Scientist: The target is the MobA-like NTP transferase domain-containing protein from Blastopirellula.

Target sequence: MLKNLAILQIDTVDCEGASVGGRSRIVPARLAQRSIAGKPLIEWLIRRIGEAHVDGVMAVLADDDDAKSLLPLIPSDTPVHISHKHDSLGRFADAVREYQPQGVVRIPIDTPFVDPALIDRLLTAAAANEKCDYVGFRHQNGCAAVASPLGLFAEWYRAKAIFKADEIVTAADERNDLSRAISTRPDWFAPQFLSVPGELEGADVRLSVCDEEDWEHSLTIVDAMRSHDLDWQDLVRFIRETPHLRQRMETMNQVG

Starting binder: SRYLEVRRDDDDDDDDGRYTYRSIRILSLVVEDGVRYATYRVTDAFKDPNGVPKLLGMYTETIEVESDDDDAILQLILRLVQ

Modelled complex:
Amino acid sequence: MLKNLAILQIDTVDCEGASVGGRSRIVPARLAQRSIAGKPLIEWLIRRIGEAHVDGVMAVLADDDDAKSLLPLIPSDTPVHISHKHDSLGRFADAVREYQPQGVVRIPIDTPFVDPALIDRLLTAAAANEKCDYVGFRHQNGCAAVASPLGLFAEWYRAKAIFKADEIVTAADERNDLSRAISTRPDWFAPQFLSVPGELEGADVRLSVCDEEDWEHSLTIVDAMRSHDLDWQDLVRFIRETPHLRQRMETMNQVG
Amino acid sequence: SRYLEVRRDDDDDDDDGRYTYRSIRILSLVVEDGVRYATYRVTDAFKDPNGVPKLLGMYTETIEVESDDDDAILQLILRLVQ
Repeated sequence: MLKNLAILQIDTVDCEGASVGGRSRIVPARLAQRSIAGKPLIEWLIRRIGEAHVDGVMAVLADDDDAKSLLPLIPSDTPVHISHKHDSLGRFADAVREYQPQGVVRIPIDTPFVDPALIDRLLTAAAANEKCDYVGFRHQNGCAAVASPLGLFAEWYRAKAIFKADEIVTAADERNDLSRAISTRPDWFAPQFLSVPGELEGADVRLSVCDEEDWEHSLTIVDAMRSHDLDWQDLVRFIRETPHLRQRMETMNQVG
Repeated sequence: SRYLEVRRDDDDDDDDGRYTYRSIRILSLVVEDGVRYATYRVTDAFKDPNGVPKLLGMYTETIEVESDDDDAILQLILRLVQ
């Protein structure tokens, strides 16, 4: 019996939407194949996720040519589900249905610096509360951490909550936003929120990857910190000690 | 290297619709109270006819080890899980 499975989701351009704030979003499948630290991002991220105390890591792909071209890049110890469904929730639910874990952690490809210790905090909170259906980090102002550009966070879901959401959520925009689909429906689901660490409440960190400039920042960071574990504390320190990068990230975070 | 893969069900004349293998990955090496521990994951998987990896089984174990050499630890684990 799998207690917790981490699932890396590679969505389509149709589900990720158009650019926000005037910035052109990188297509998820095209991002996944880009080179970082000498490896495809999808492989690098799978290995980073696997450092968390999950039972395993798998990937869910859409059934299109770009997503299927990722298959040779995925490590052989990483199971894959290819789903024919047309939205994010439907494809994610198909993957959860195949392996029947008790709980799942969802990671999108645009979060290359997702932090395994922060994933472990999700798992600890979920284990301590049998009644919760969702665990996520939240800013002091009430905004979900995954909705901010921090790019360090994932979310935990009870498998049954995914199946229920797949059944009851009908609005297309919500079906392409699992966090919103589940965490904002207290009549159906029992959410639990953890506080974003206080030192991340500043607006000077941007590690999620939307556009080409974000990707270039990711490459710069990884190259500069080659032999580090890249935990979130070291990443934040590096950014804050690099004034031009810090100032640029802060400016980008103010737009939109 | 913290990873080892062993092909299972090797059949030279086979209809290759089922391609199974075992993967071993060292997840952590920790010293606690002077004792060294390795935590590892075993994954049993197969490739479907389209080459898509599918899970057969998976488990995680922690063992006491005497070495800090990844290859030696992988060989110990391989003996334990076979």

All structures and binding outcomes here are computed, with no measurements behind them.

Does Arg25→Asn in the binder improve binding, or is it a liability?

Colleague: It improves predicted binding and becomes the parent sequence. On the binder's second strand, Arg25 forms a salt bridge with target Asp77 but also lies against the positive target Arg47. Asn gives up the bridge and still touches Arg47, so relief from repulsion probably outweighs the loss. Binder Tyr3 also settles against Arg47.

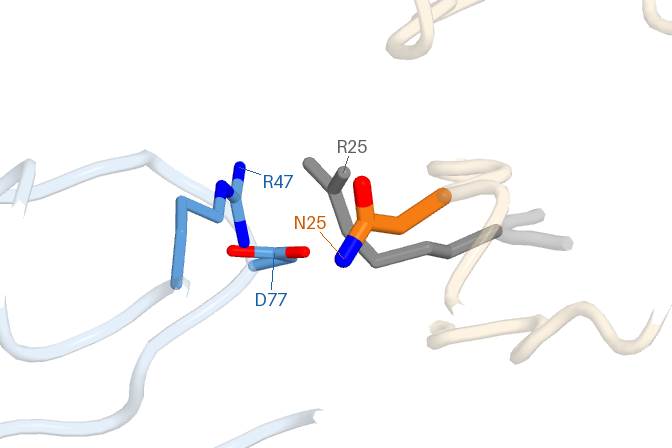
Arg25→Asn near target Arg47 and Asp77, with the old side chain gray, the new one orange and target residues blue. Here and below, any dashes link polar atoms that lie close in one sampled model; some don't hold up in repeat predictions, and the text doesn't count them.

Scientist: Could Glu5→Arg/Lys54→Arg cost the binder some of its grip?

Colleague: Yes, the predicted grip loosens sharply, leaving no reliable binding mode. In the parent, first-strand Glu5 hydrogen-bonds to target Ser76, while fourth-strand Lys54 bonds to target Val80's backbone and pairs with target Glu98. Either the charge reversal or the bulkier cation could be responsible.

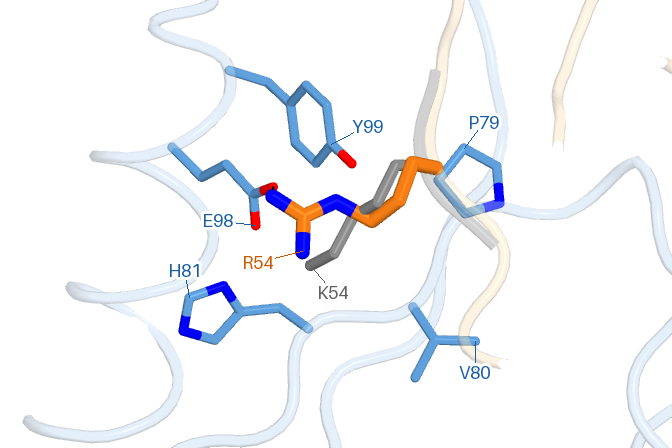
Lys54→Arg near target Val80, His81 and Glu98.

Scientist: How would you describe the impact of Tyr3→His/Arg41→Leu?

Colleague: Strongly negative, most likely, as no convincing complex emerges. First-strand Tyr3 rests against target Arg47 and Asp77, and third-strand Arg41 hydrogen-bonds to the backbone of target Val54 and Asp55. His offers a smaller ring and Leu's side chain cannot make those bonds, though their effects can't be separated.

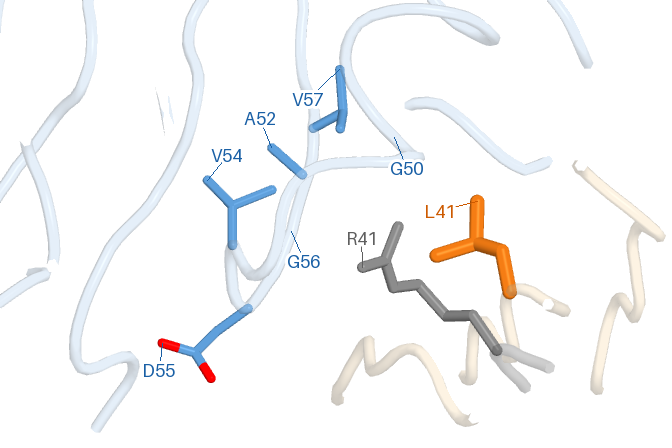
Arg41→Leu near target Val54, Asp55 and Gly56.

Scientist: How's binding affected by Asp16→Asn/Pro53→Arg?

Colleague: Very negatively, by prediction. Binder position 16, in a loop, makes no lasting contact either way. Fourth-strand Pro53 nestles against target Val80 and shares a backbone hydrogen bond with it. Arg loses both, reaching instead for the backbone of target Leu71, Ile74 and Pro75. Binder Lys54 also loses its bond to Val80.

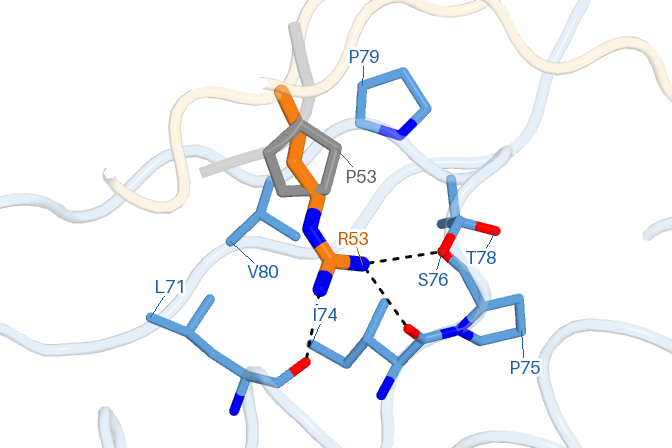
Pro53→Arg near target Leu71, Ile74, Pro75 and Val80.

Scientist: Should Pro53→Arg alone be considered a downgrade from the parent?

Colleague: Yes, a large predicted downgrade, with no dependable placement on the target. So this substitution is damaging even without Asp16→Asn. Proline's compact, nonpolar ring seems to suit target Val80 better than a long, charged side chain.

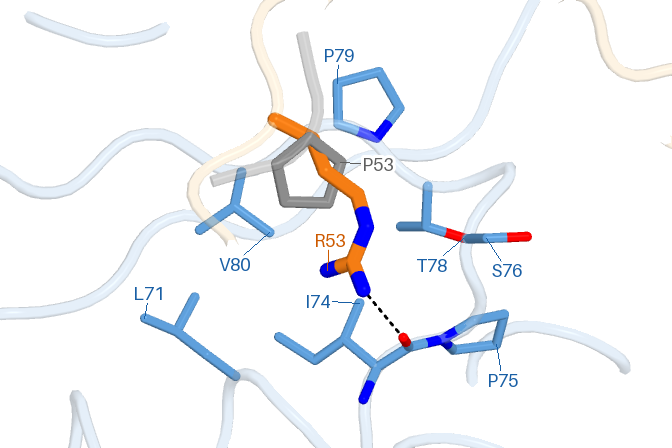
Pro53→Arg near target Ile74, Pro79 and Val80.

Scientist: Is Ala45→Val/Leu55→Ala a help or a liability?

Colleague: A predicted help, and both substitutions join Asn25 in the parent sequence. Third-strand Ala45 only grazes target Ser76, whereas the larger Val reaches target Asp77. On the fourth strand, Ala55 keeps Leu's contacts with target Pro79 and Tyr99, including a backbone hydrogen bond to Tyr99. Binder Tyr3, Ser23 and Ser28 gain hydrogen bonds to target Arg47, Asp77 and His53, respectively. The overall fit may be closer, but neither substitution can take sole credit.

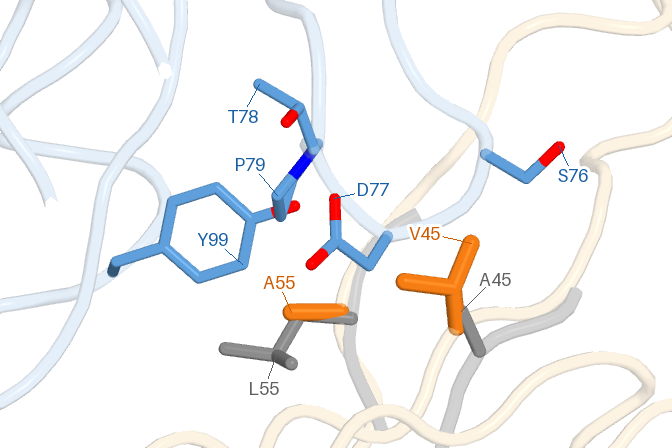
Leu55→Ala/Ala45→Val near target Ser76, Asp77, Pro79 and Tyr99.

Scientist: Could Lys54→Leu weaken the grip?

Colleague: Yes, drastically in the prediction, which finds no trustworthy complex. Leu is greasy and uncharged, so it cannot replace Lys54's salt bridge with target Glu98 or offer a side-chain hydrogen bond to target Val80's backbone. That suggests the amino group matters here.

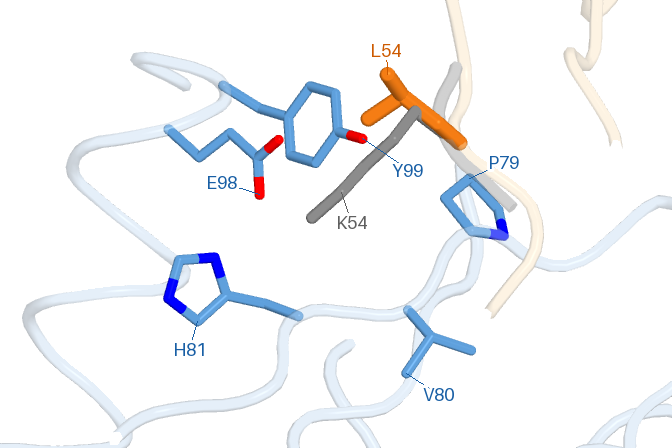
Lys54→Leu laid onto the parent's pose, near target Val80 and Glu98.

Scientist: What impact does Arg18→Ala/Ala55→Leu have?

Colleague: Most likely a severely negative one, with the binder's placement becoming uncertain. Arg18, in a binder loop, has no persistent target contact, and earlier designs accommodate Leu55 against target Pro79 and Tyr99. Leu might fit poorly once Val45 is present, or Arg18 might matter indirectly, but the contacts don't settle it.

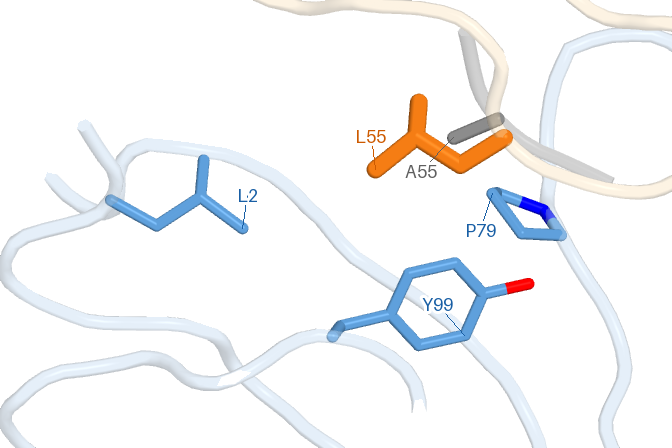
Ala55→Leu near target Leu2, Pro79 and Tyr99.

Scientist: How does Pro53→Arg/Thr60→Val affect binding?

Colleague: Negatively, in the model. Arg53 keeps the backbone bond with target Val80 this time and bonds to the backbone of target Leu71, Ile74 and Thr78, but no longer packs against Val80. On the fourth strand, Val60 still touches target Asp55 but lacks the hydroxyl for Thr's hydrogen bond. Binder Tyr3 moves from target Arg47 to Ser76 and Asp77, and binder Ser23 loses its bond to Asp77.

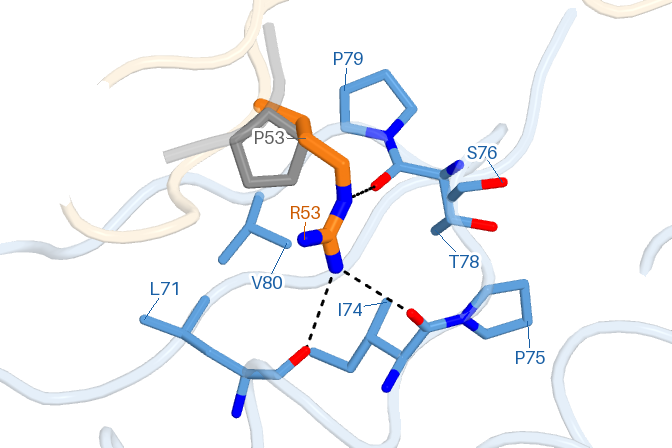
Pro53→Arg near target Leu71, Ile74, Thr78 and Val80.

Scientist: Would Glu32→Ile/Pro53→Arg be a downgrade?

Colleague: Yes, a predicted downgrade. Position 32, on the binder's second strand, has no steady contact as either residue. Arg53 again trades packing on target Val80 for bonds to the nearby target backbone, with the same changes at binder Tyr3 and Ser23.

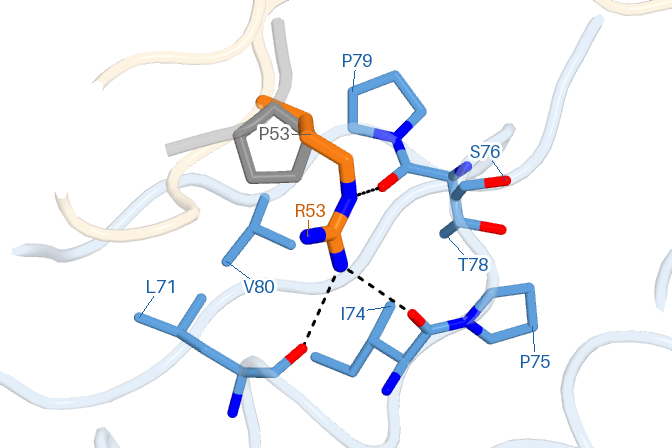
Pro53→Arg near target Leu71, Ser76, Thr78 and Val80.

Scientist: Does Lys54→Glu/Thr60→Glu improve binding or hurt it?

Colleague: It hurts predicted binding badly, and no credible arrangement remains. Binder Lys54 and Thr60 face target Glu98 and Asp55, respectively, so each substitution puts an acid opposite an acid. Repulsion at either site, or both, is a plausible cause.

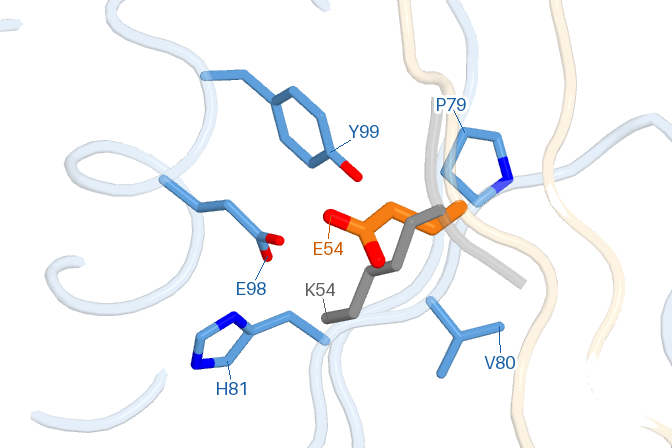
Lys54→Glu laid onto the parent's pose, near target Val80 and Glu98.

Scientist: Might Arg41→Lys/Lys54→Glu cost some grip?

Colleague: Yes, a great deal by prediction, again without a reliable complex. In this parent, Arg41 hydrogen-bonds to the backbone of target Gly50 and Val54. Lys keeps the charge but lacks the broad guanidinium group that can span such sites. Since Glu54 also removes the pairing with target Glu98, Lys41's own cost is unknown.

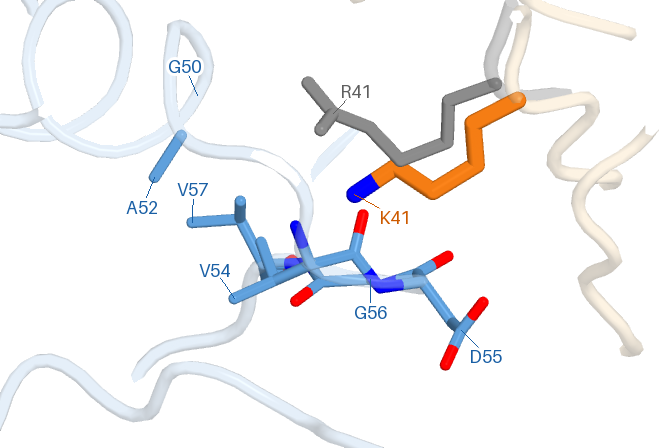
Arg41→Lys laid onto the parent's pose, near target Gly50, Val54 and Asp55.

Scientist: How would you describe Pro53→Arg alone, now that the parent has Val45 and Ala55?

Colleague: Negative, most likely, though less severely than in the earlier parent. The backbone bond with target Val80 survives, but the packing on it goes, as do binder Tyr3's bond to target Arg47 and binder Ser23's to target Asp77. Binder Tyr3 and Glu5 gain bonds to target Ser76, yet the new polar contacts apparently don't compensate. This substitution could therefore account for the declines seen alongside Val60 and Ile32.

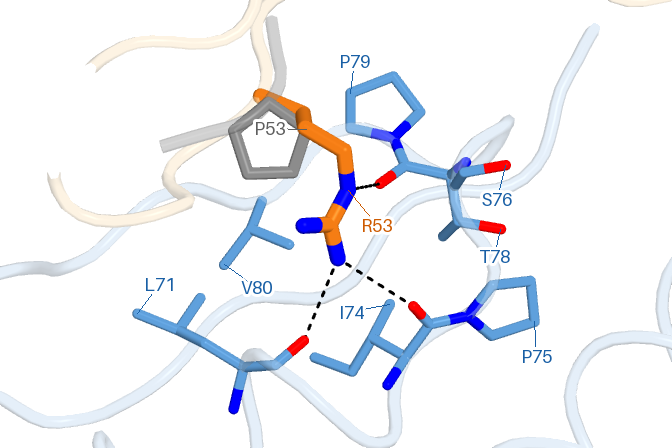
Pro53→Arg near target Ile74, Ser76, Thr78 and Val80.

Scientist: How's binding affected by Lys47→Met?

Colleague: It isn't, really, in the prediction, so the parent stays. This third-strand binder position has no sustained target contact as Lys or Met, which probably makes its charge unimportant. Binder Thr43 gains a contact with target Pro79, without evident benefit.

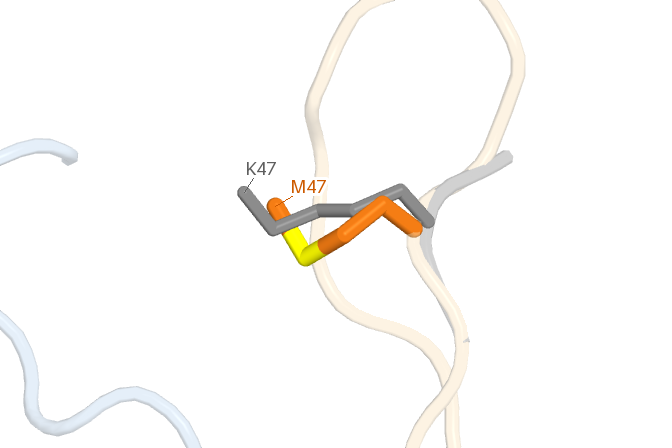
Lys47→Met, with no target residue close enough to be drawn.

Scientist: Should we count Leu27→Pro as a downgrade?

Colleague: Yes, it's predicted to bind less well. Both residues touch target His53 from the binder's second strand, but proline restricts the backbone and lacks an amide hydrogen, so it may distort the sheet. Although binder Thr43 picks up target Pro79, binder Tyr3 loses its hydrogen bond to target Arg47, and binder Tyr59 loses its backbone bond with target Asp55.

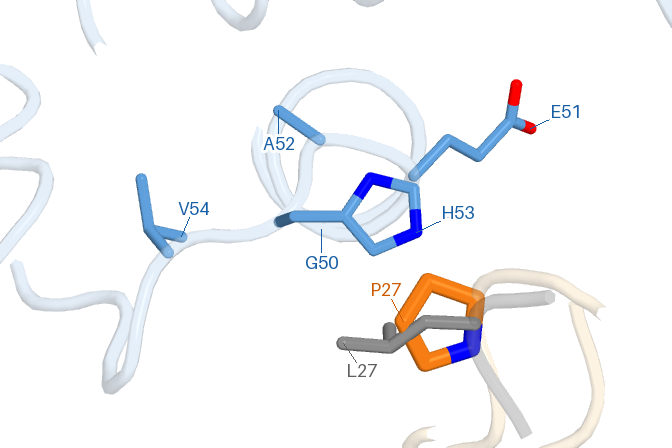
Leu27→Pro near target Ala52, His53 and Val54.

Scientist: Which design comes out best overall?

Colleague: The one carrying Arg25→Asn/Ala45→Val/Leu55→Ala, which has a confidently modelled interface and far better predicted binding than the start.

Its sequence is: SRYLEVRRDDDDDDDDGRYTYRSINILSLVVEDGVRYATYRVTDVFKDPNGVPKALGMYTETIEVESDDDDAILQLILRLVQ

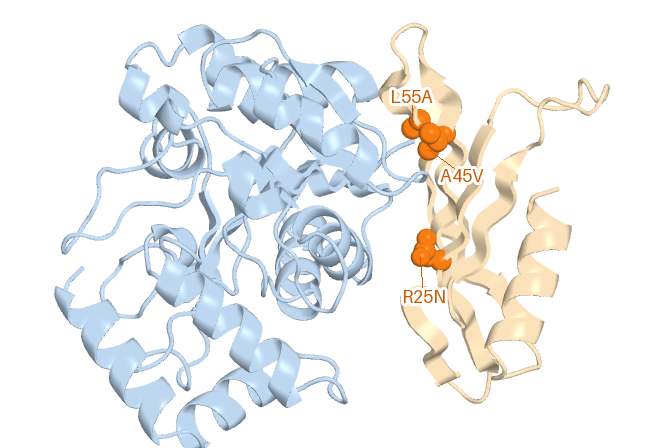
The whole final complex, with the target pale blue, the binder pale orange and side chains that differ from the start as orange spheres.

Scientist: What does this target want from a binder?

Colleague: The predictions favor a fourth strand lying close against it, with compact Pro53 on target Val80 and positive Lys54 beside target Glu98. Further along, binder Met58 supplies nonpolar contact with target Leu2, Leu5 and Tyr99, while binder Tyr59's backbone and Thr60 hydrogen-bond to target Asp55. Small Ala55 and branched Val45 are favored as a pair.

Around that strand, the best design uses Arg41 to bond to the target's backbone, aromatic Tyr3 and neutral Asn25 by target Arg47, and the hydroxyls of Ser23 and Ser28 for target Asp77 and His53. The predictions argue against arginine at binder positions 25 and 53, replacing Lys54, proline at 27, and probably acids facing target Glu98 or Asp55. Extra hydrogen bonds seem to be a poor trade when they displace close packing.